# Mutating a nanobody against an Apple domain-containing protein

The nanobody covers a patch of strands and loops on an Apple domain-containing protein from Gammaproteobacteria. This surface mixes positively charged side chains, hydrophobic residues and exposed backbone. All structures and binding effects described here are computed, and none is measured.

Target: MKKKLLFGMAGLVMALGLQPAAEAMQWNTIRPGSTFRSFNLRVAAPEACERACFNDRYCRSWTYVKPYTLYGSQPRCLLKSAVPPARRDRCCVTGVKPPRYRY

Starting nanobody: QVQLQESGGGLVQAGGSLRLSCAASERLSSLYAVGWFRQGPGKEREFAAAIRISSGSTYYADSVKGRFTISRDNDKNTVYLQMNSLKPDDTAVYYCAALTDDDDLMIRHKGFYQYWGQGTQVTVSS

The two are predicted to dock like this:
Amino acid sequence: MKKKLLFGMAGLVMALGLQPAAEAMQWNTIRPGSTFRSFNLRVAAPEACERACFNDRYCRSWTYVKPYTLYGSQPRCLLKSAVPPARRDRCCVTGVKPPRYRY
Amino acid sequence: QVQLQESGGGLVQAGGSLRLSCAASERLSSLYAVGWFRQGPGKEREFAAAIRISSGSTYYADSVKGRFTISRDNDKNTVYLQMNSLKPDDTAVYYCAALTDDDDLMIRHKGFYQYWGQGTQVTVSS
């Protein structure tokens, strides 16, 4: 009982400490520049672009481009190697990946 | 950091011509494209023309096609907009902008341009 509680509390603290707080998505926002990879998404969900950024070791920020914004009907994901300044634009949703903890 | 400086704006009679210049602080070859956008009174900033630096390919809004010609001089780090057959509707502040991401889908959309000049006023009197 006491060992399990201590382990559970320590594990909970370390797990929370290993998972940085997710930054909120910034709707109707764009970050021009530093795009190293872009691709069409199968679904119109900004979360798909966020996942792609989090799974890419070089990605620092991402921009989801809404359907029917460019000359294509498909949504796009832009993965960025930096965090350029944000600007208002209805085209897009942006997010920032927290810094890597290893290094 | 790229700085852009527009020049060549002014007052001109309808049917006249002006040439705008956009001087870049860095080599044009470090940019994917340079574009001209314009903002008329009470209007949103809209695409007018762009040139893709490496290829020299040009892009125009329908409202200026056949009247405006964009060109570049890499040795002078300068992009030009030759504006002919000017109309009162061409009255606007003209902005030079630089696109650094190499994606042709971005060329006509002001939101993807990272660097902007301060603008130069063009006024076309009737």
């Amino acid at each position: 009982m006491k060992k399990k509680l201590l382990f559970g509390m320590a594990g909970l603290v370390m797990a929370l400490g290993l998972q940085p707080a997710a930054e909120a998505m910034q709707w109707n926002t764009i970050r021009p520049g530093s795009t190293f990879r872009s691709f069409n998404l199968r679904v119109a969900a900004p979360e798909a672009c966020e996942r792609a950024c989090f799974n890419d070791r070089y990605c620092r920020s991402w921009t989801y481009v809404k359907p029917y914004t460019l000359y294509g009907s498909q949504p796009r994901c832009l993965l960025k190697s930096a965090v350029p300044p944000a600007r208002r634009d209805r085209c897009c949703v942006t997010g920032v990946k927290p810094p890597r903890y290893r290094y | 950091q790229v700085q852009l400086q527009e020049s060549g704006g002014g007052l001109v009679q309808a049917g006249g011509s002006l040439r705008l210049s956009c001087a870049a602080s860095e080599r044009l070859s470090s940019l994917y494209a340079v574009g001209w956008f314009r903002q008329g009174p009470g209007k949103e900033r809209e695409f007018a023309a762009a040139i893709r630096i490496s290829s020299g390919s040009t892009y125009y809004a329908d409202s200026v096609k056949g009247r405006f010609t964009i060109s570049r001089d890499n040795d002078k780090n300068t992009v030009y907009l030759q504006m002919n057959s000017l109309k009162p509707d061409d009255t606007a502040v003209y902005y030079c902008a630089a696109l650094t991401d190499d994606d042709d889908l971005m060329i006509r959309h002001k939101g993807f341009y990272q660097y902007w000049g301060q603008g130069t006023q063009v006024t076309v009197s009737s």

Numbering is sequential along each chain, with no antibody scheme applied. Residues cited from 100 upward belong to the binder's CDR3 loop, and those below 100 belong to the target. Each design is made from the running best, initially the starting nanobody, and compared with it.

## D102P+Q114A

The binder's D102 has no stable contact, while Q114 rests against the target's P32 and hydrogen-bonds to R87 through its backbone. Predicted affinity is higher, and this pair becomes the running best.

A114 keeps both interactions and P102 grazes T35, although the binder's R108 loses contact with Y71. Proline may stiffen the loop, but the gain cannot be assigned to either mutation.

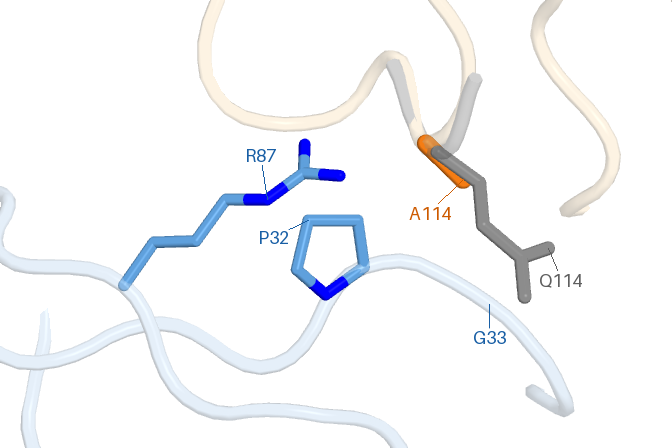
Q114A near P32, G33 and R87, with the old side chain in gray, the new in orange and target residues in blue. Throughout, dashed lines are the polar contacts of just the one model drawn; the text follows the consensus of the predictions, so the two can differ.

## D103L+L105E

In the running best, D103 hydrogen-bonds to the target's S38 and forms a salt bridge with R76, while L105 lies against L70 and R76. The design is predicted to bind worse and is dropped.

L103 merely rests on S38, and F112 loses V65. E105 touches Y71 and takes over the salt bridge, which apparently does not make up for the lost interactions.

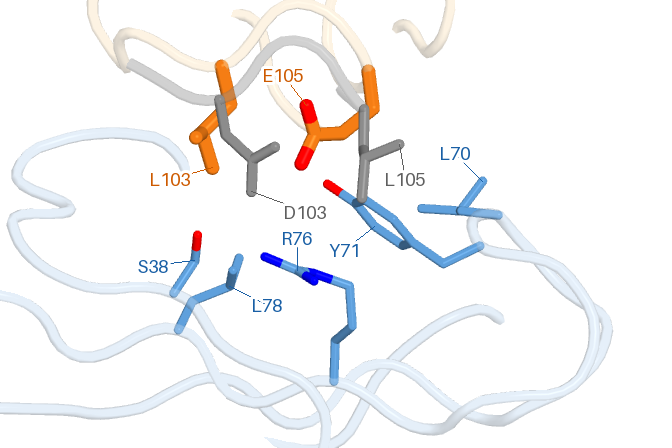
D103L+L105E near S38, L70, Y71 and R76.

## D101T+A114R

D101 nestles against the target's G33 and T35, hydrogen-bonding to the backbone of G33, S34 and T35 and to the T35 side chain. It also forms a salt bridge with K80. A114 contacts P32 and R87. These mutations are expected to reduce affinity sharply.

No reliable pose emerges. Threonine lacks the charge that pairs with K80, and arginine may be repelled by R87, so either could be responsible.

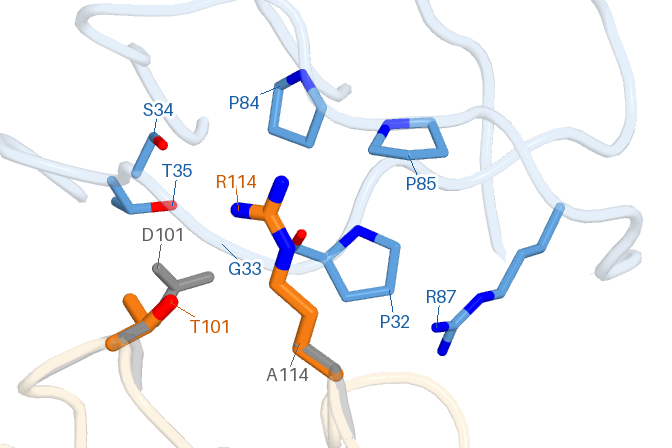
D101T+A114R overlaid on the earlier pose, near P32, T35 and R87.

## D101Y+A114E

The same positions change: D101 beside the target's G33–T35 loop and K80, and A114 beside P32. Predicted affinity is far lower.

The model cannot place the binder with confidence. Tyrosine is probably too bulky for the aspartate's site, and any attraction between E114 and R87 fails to compensate.

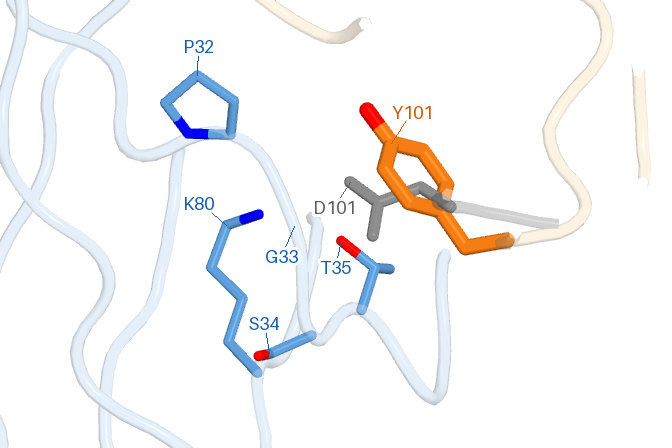
D101Y near G33, S34, T35 and K80.

## D103N

D103, partner of the target's S38 and R76, becomes its neutral amide counterpart. This alone is predicted to diminish binding greatly.

The pose becomes uncertain. Asparagine keeps roughly the same shape and can still hydrogen-bond, so the missing negative charge is the likely cause.

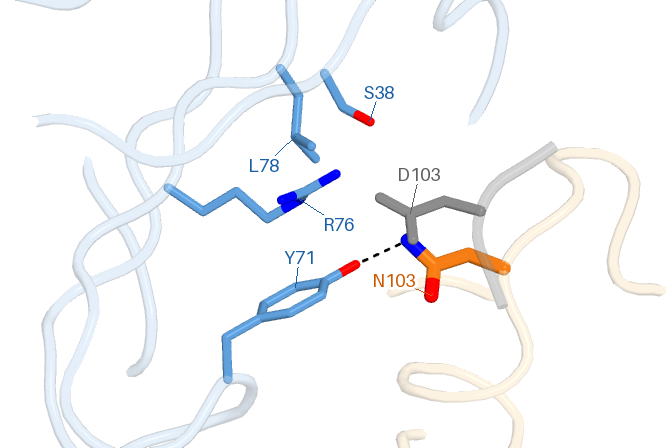
D103N near S38, R76 and L78.

## D103R

The aspartate facing S38 and R76 now becomes a long, positive residue. The design is predicted to bind much worse.

Again there is no dependable pose. Arginine removes the salt bridge and presumably brings like charges together at R76.

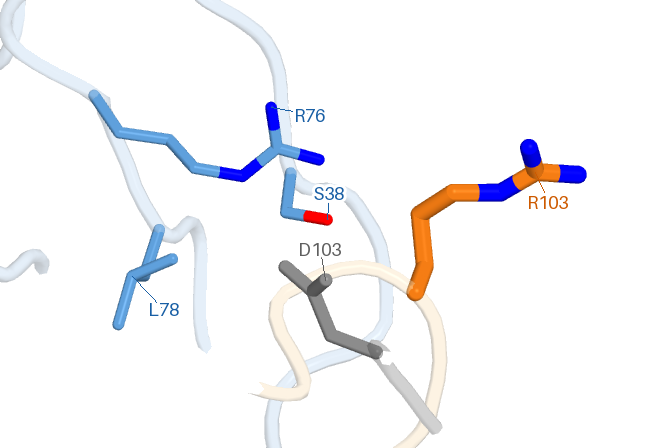
D103R overlaid on the earlier pose, near S38, R76 and L78.

## G111M

The binder's G111 only brushes the target's I30, P32 and D89. Methionine here is expected to enhance affinity, and it joins D102P+Q114A in the running best.

M111 settles against I30, D89 and C91. Its flexible, nonpolar side chain likely covers surface that glycine leaves open, and replacing glycine may also steady the loop.

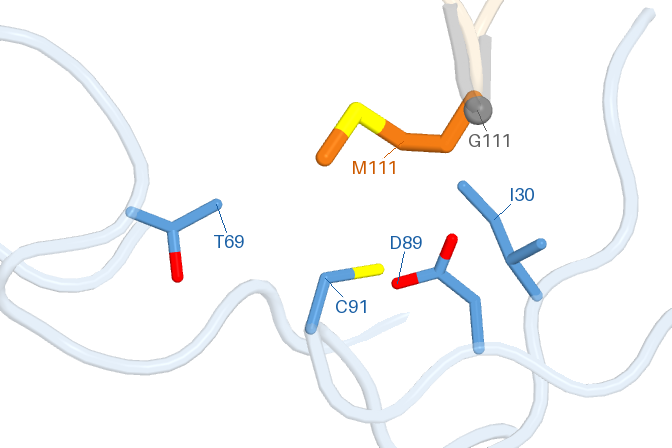
G111M near I30, D89 and C91.

## M106F+H109Y

M106 sits on the target's L78, and H109 on L70. Predicted affinity is about the same, so the running best stands.

F106 reaches both leucines, Y109 keeps L70 and adds a hydrogen bond to the Y71 backbone, and L105 gains contact with L70. However, F112 loses L78, so the larger rings may simply redistribute the packing.

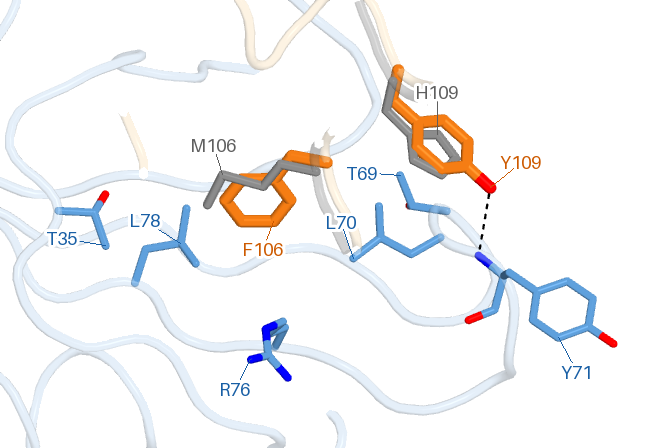
M106F+H109Y near L70, Y71 and L78.

## Y113F

The binder's Y113 hydrogen-bonds to the target's R87 through its backbone. Removing its hydroxyl leaves predicted binding essentially unchanged, and tyrosine stays.

F113 makes the same bond, as expected for a main-chain interaction.

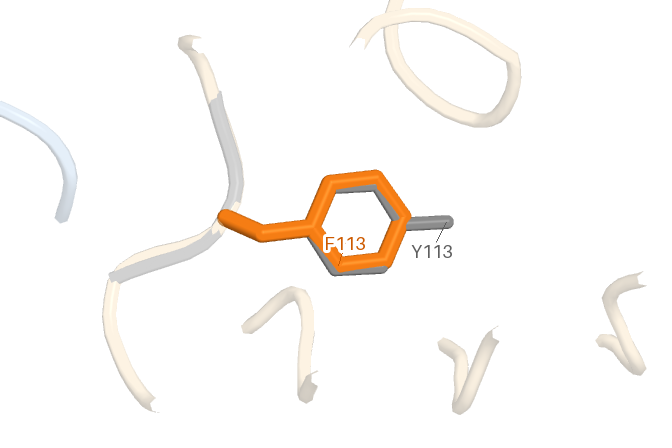
Y113F, with no target residue close enough to be drawn.

## K110R+M111G

K110 has no lasting contact with the target, whereas M111 lies on I30, D89 and C91. The pair is expected to reduce affinity and is set aside.

R110 finds no partner either, and G111 only skims the surface, though F112 picks up C92. Given the earlier gain from G111M, losing methionine's packing is the likely explanation.

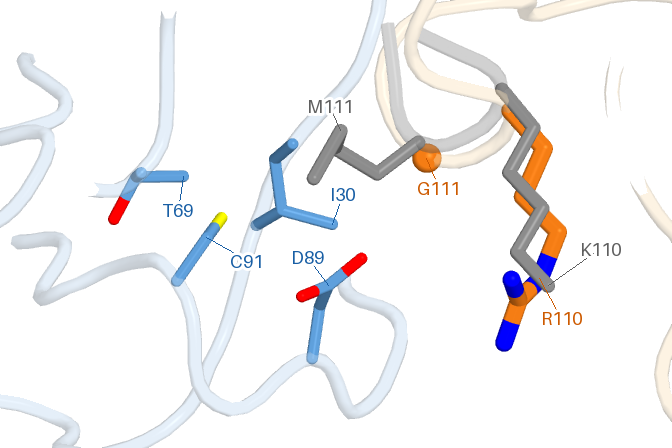
K110R+M111G near I30, D89 and C91.

## D103E+A114N

D103 engages the target's S38 and R76, and A114 meets P32 and R87. Predicted affinity falls steeply.

E103 keeps the hydrogen bond to S38 but loses the salt bridge. N114 retains the R87 bond and hydrogen-bonds to the P32 backbone. M111 shifts from C91 to L70, and F112 from V65 to Y71. Glutamate's extra length may misplace the charge, although A114N could contribute.

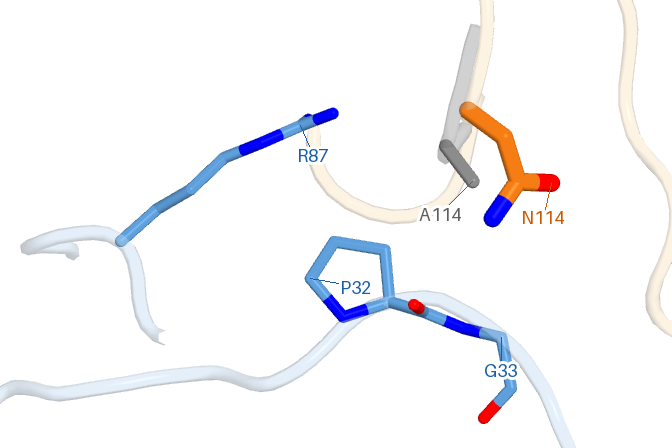
A114N near P32, G33 and R87.

## A114V

A114 touches the target's P32, with its backbone bonded to R87. With valine, the design is predicted to bind about equally well, and alanine is retained.

V114 preserves both interactions. Elsewhere, L105 and H109 gain contact with Y71, while D101 loses its G33 hydrogen bond, M111 loses C91 and F112 loses V65. These shifts seem to cancel.

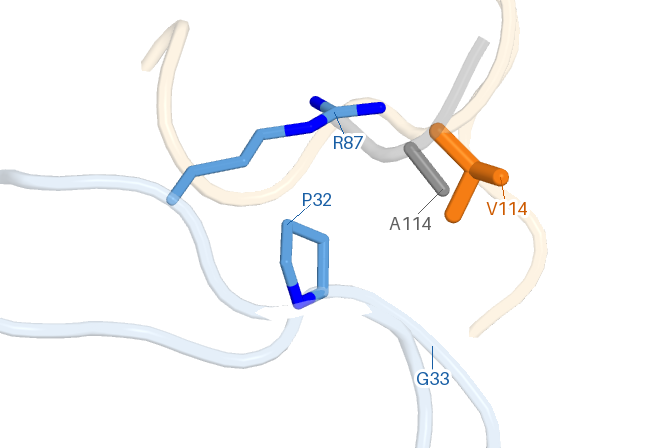
A114V near P32, G33 and R87.

## M111V

M111 spans the target's I30, D89 and C91. Shortening it to valine has little effect on predicted affinity, and methionine remains.

V111 holds I30 and D89 without reaching C91, while L105 gains Y71 and M106 gains T35. A smaller hydrophobic side chain appears sufficient here.

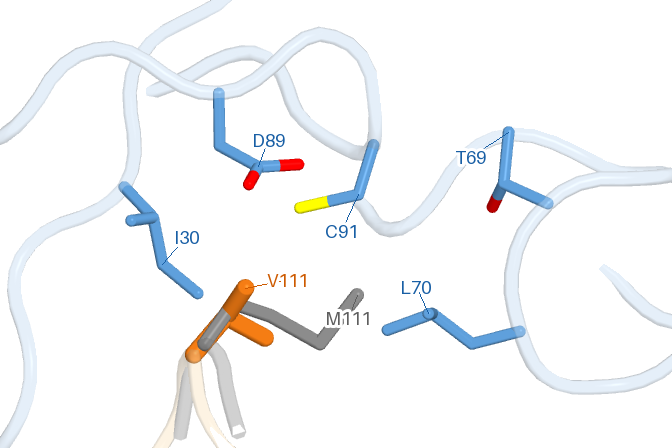
M111V near I30, D89 and C91.

## D101P+L105H

D101 binds the target's G33–T35 loop and K80, and L105 leans on R76. The mutations are predicted to diminish binding severely.

No trustworthy pose results. Proline's side chain offers neither charge nor hydrogen bonds, which could explain the loss, but histidine's share is unknown.

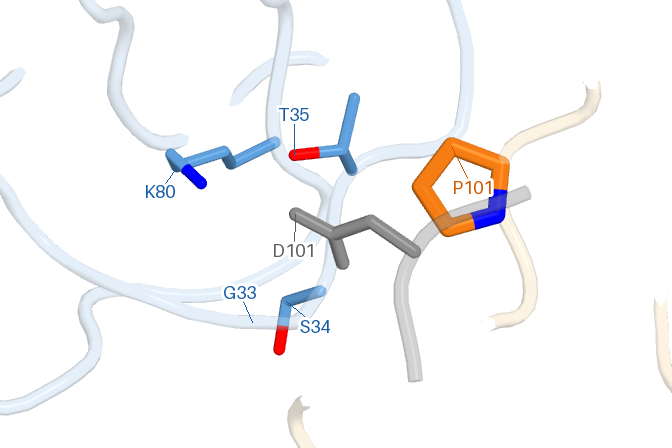
D101P near G33, S34, T35 and K80.

## D101M+M111A

This design alters both the polar contacts of D101 around T35 and the packing of M111 on I30, D89 and C91. It is predicted to bind far worse.

The binder's placement is unresolved. Methionine cannot reproduce the carboxylate's bonds, and alanine probably covers less of the I30 patch.

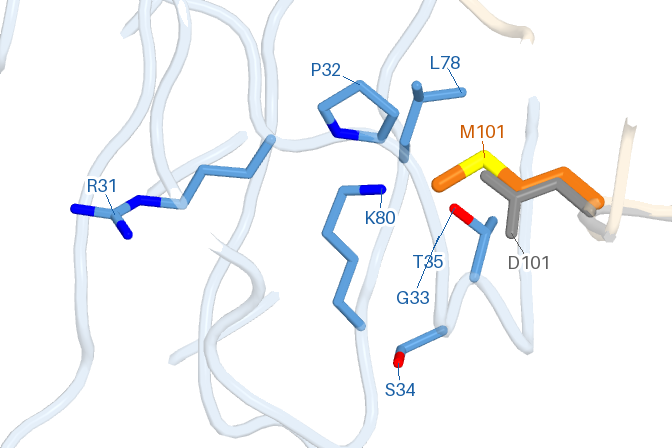
D101M overlaid on the earlier pose, near G33, T35 and K80.

## T100S+A114D

The binder's T100 lightly touches the target's G33, and A114 rests on P32 while bonding to R87. Predicted affinity is much lower.

No convincing pose is found, and these modest contacts do not explain so large a loss. A charge against P32 may be unfavorable, or serine may loosen the loop next to D101.

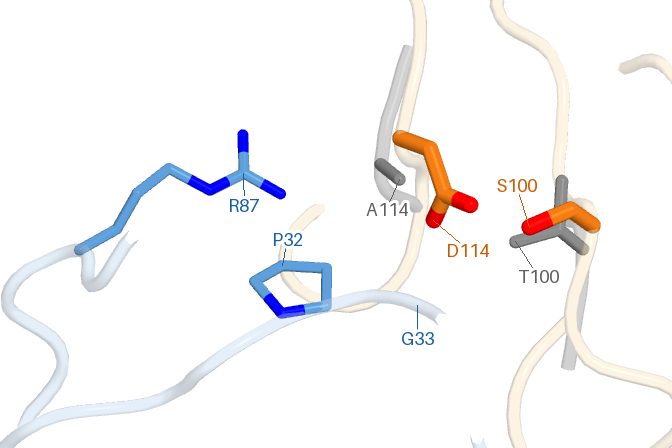
T100S+A114D near P32, G33 and R87.

## D101L+Y113H

D101 pairs with the target's K80 and G33–T35 loop, while the Y113 backbone bonds to R87. The pair is expected to reduce affinity substantially.

The modelled pose is unreliable. Leucine is close to aspartate in size but nonpolar, so it would leave the target's polar groups without a partner.

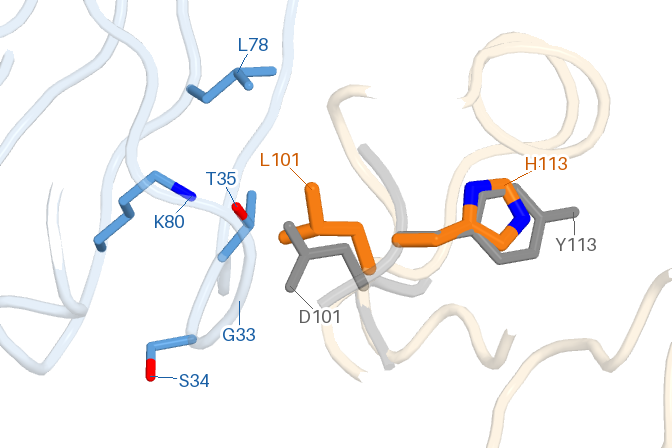
D101L+Y113H overlaid on the earlier pose, near G33, T35 and K80.

## D101L+Y113E

Leucine again replaces D101 beside K80 and T35, while Y113, bonded to R87, becomes acidic. The design is predicted to bind much worse.

It too lacks a well-defined pose. The shared D101L is the simplest suspect, though neither mutation at 113 is tested alone.

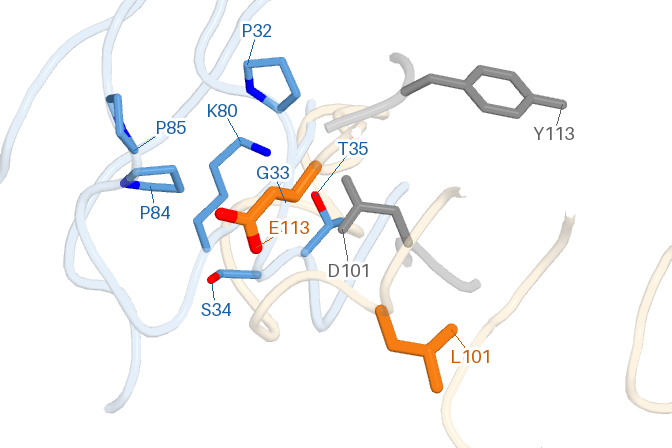
D101L+Y113E overlaid on the earlier pose, near G33, T35 and K80.

## D101A+F112M

D101 holds the target's G33–T35 loop and K80, while F112 sits among I30, V65, L70 and L78. Predicted affinity drops heavily.

The model settles on no clear pose. Alanine removes the carboxylate, and methionine may fill the hydrophobic site less well than a ring, but their effects cannot be separated.

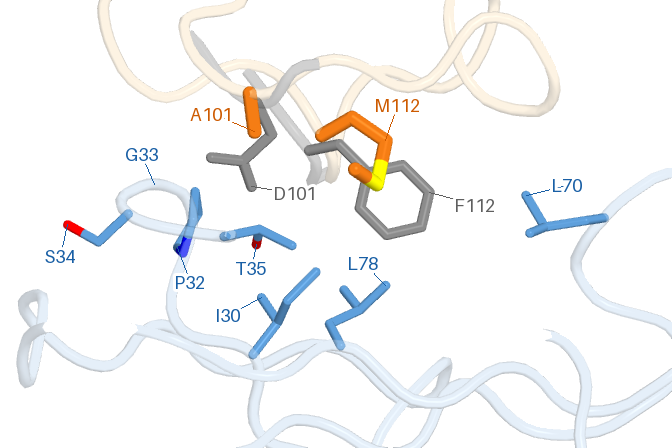
D101A+F112M overlaid on the earlier pose, near I30, T35, L70 and L78.

## The resulting nanobody

The best design overall carries D102P+G111M+Q114A. It has a confidently modelled interface and is predicted to bind far better than the starting nanobody.

Final nanobody: QVQLQESGGGLVQAGGSLRLSCAASERLSSLYAVGWFRQGPGKEREFAAAIRISSGSTYYADSVKGRFTISRDNDKNTVYLQMNSLKPDDTAVYYCAALTDPDDLMIRHKMFYAYWGQGTQVTVSS

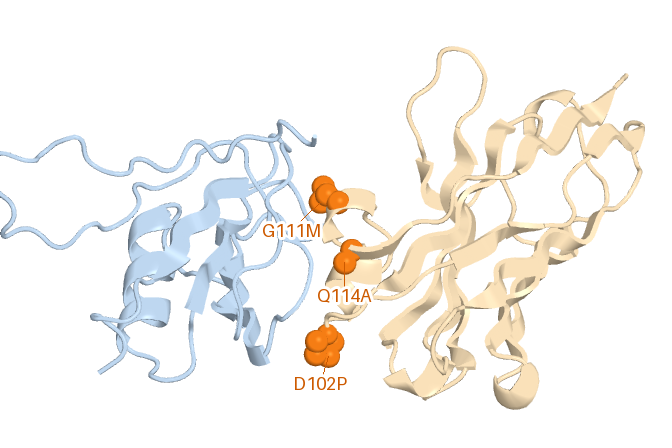
The final complex, with the target in pale blue, the binder in pale orange and side chains that differ from the start as orange spheres.

## What this target wants

The predictions favor two aspartates in CDR3. D103 pairs with the target's S38 and R76, and even asparagine alone is very costly. D101 engages the G33–T35 loop and K80. Every design replacing it has much lower predicted affinity, although each also carries a second mutation.

They also favor hydrophobic packing, with methionine or valine at binder position 111 against I30 and D89. F112, among I30, V65, L70 and L78, appears worth keeping, though it is never mutated alone. L105 on R76, M106 on L78 and H109 on L70 complete this surface, and larger rings at 106 and 109 together bring no predicted gain.

Positions 113 and 114 hold R87 through their backbone. Tyrosine or phenylalanine suits 113, and alanine or valine suits 114, beside P32. Proline at 102 is favored together with A114.

The predictions argue against replacing either aspartate, even conservatively, and against glycine at 111. Charged residues or asparagine at 114 also warrant caution, although they appear only alongside other mutations.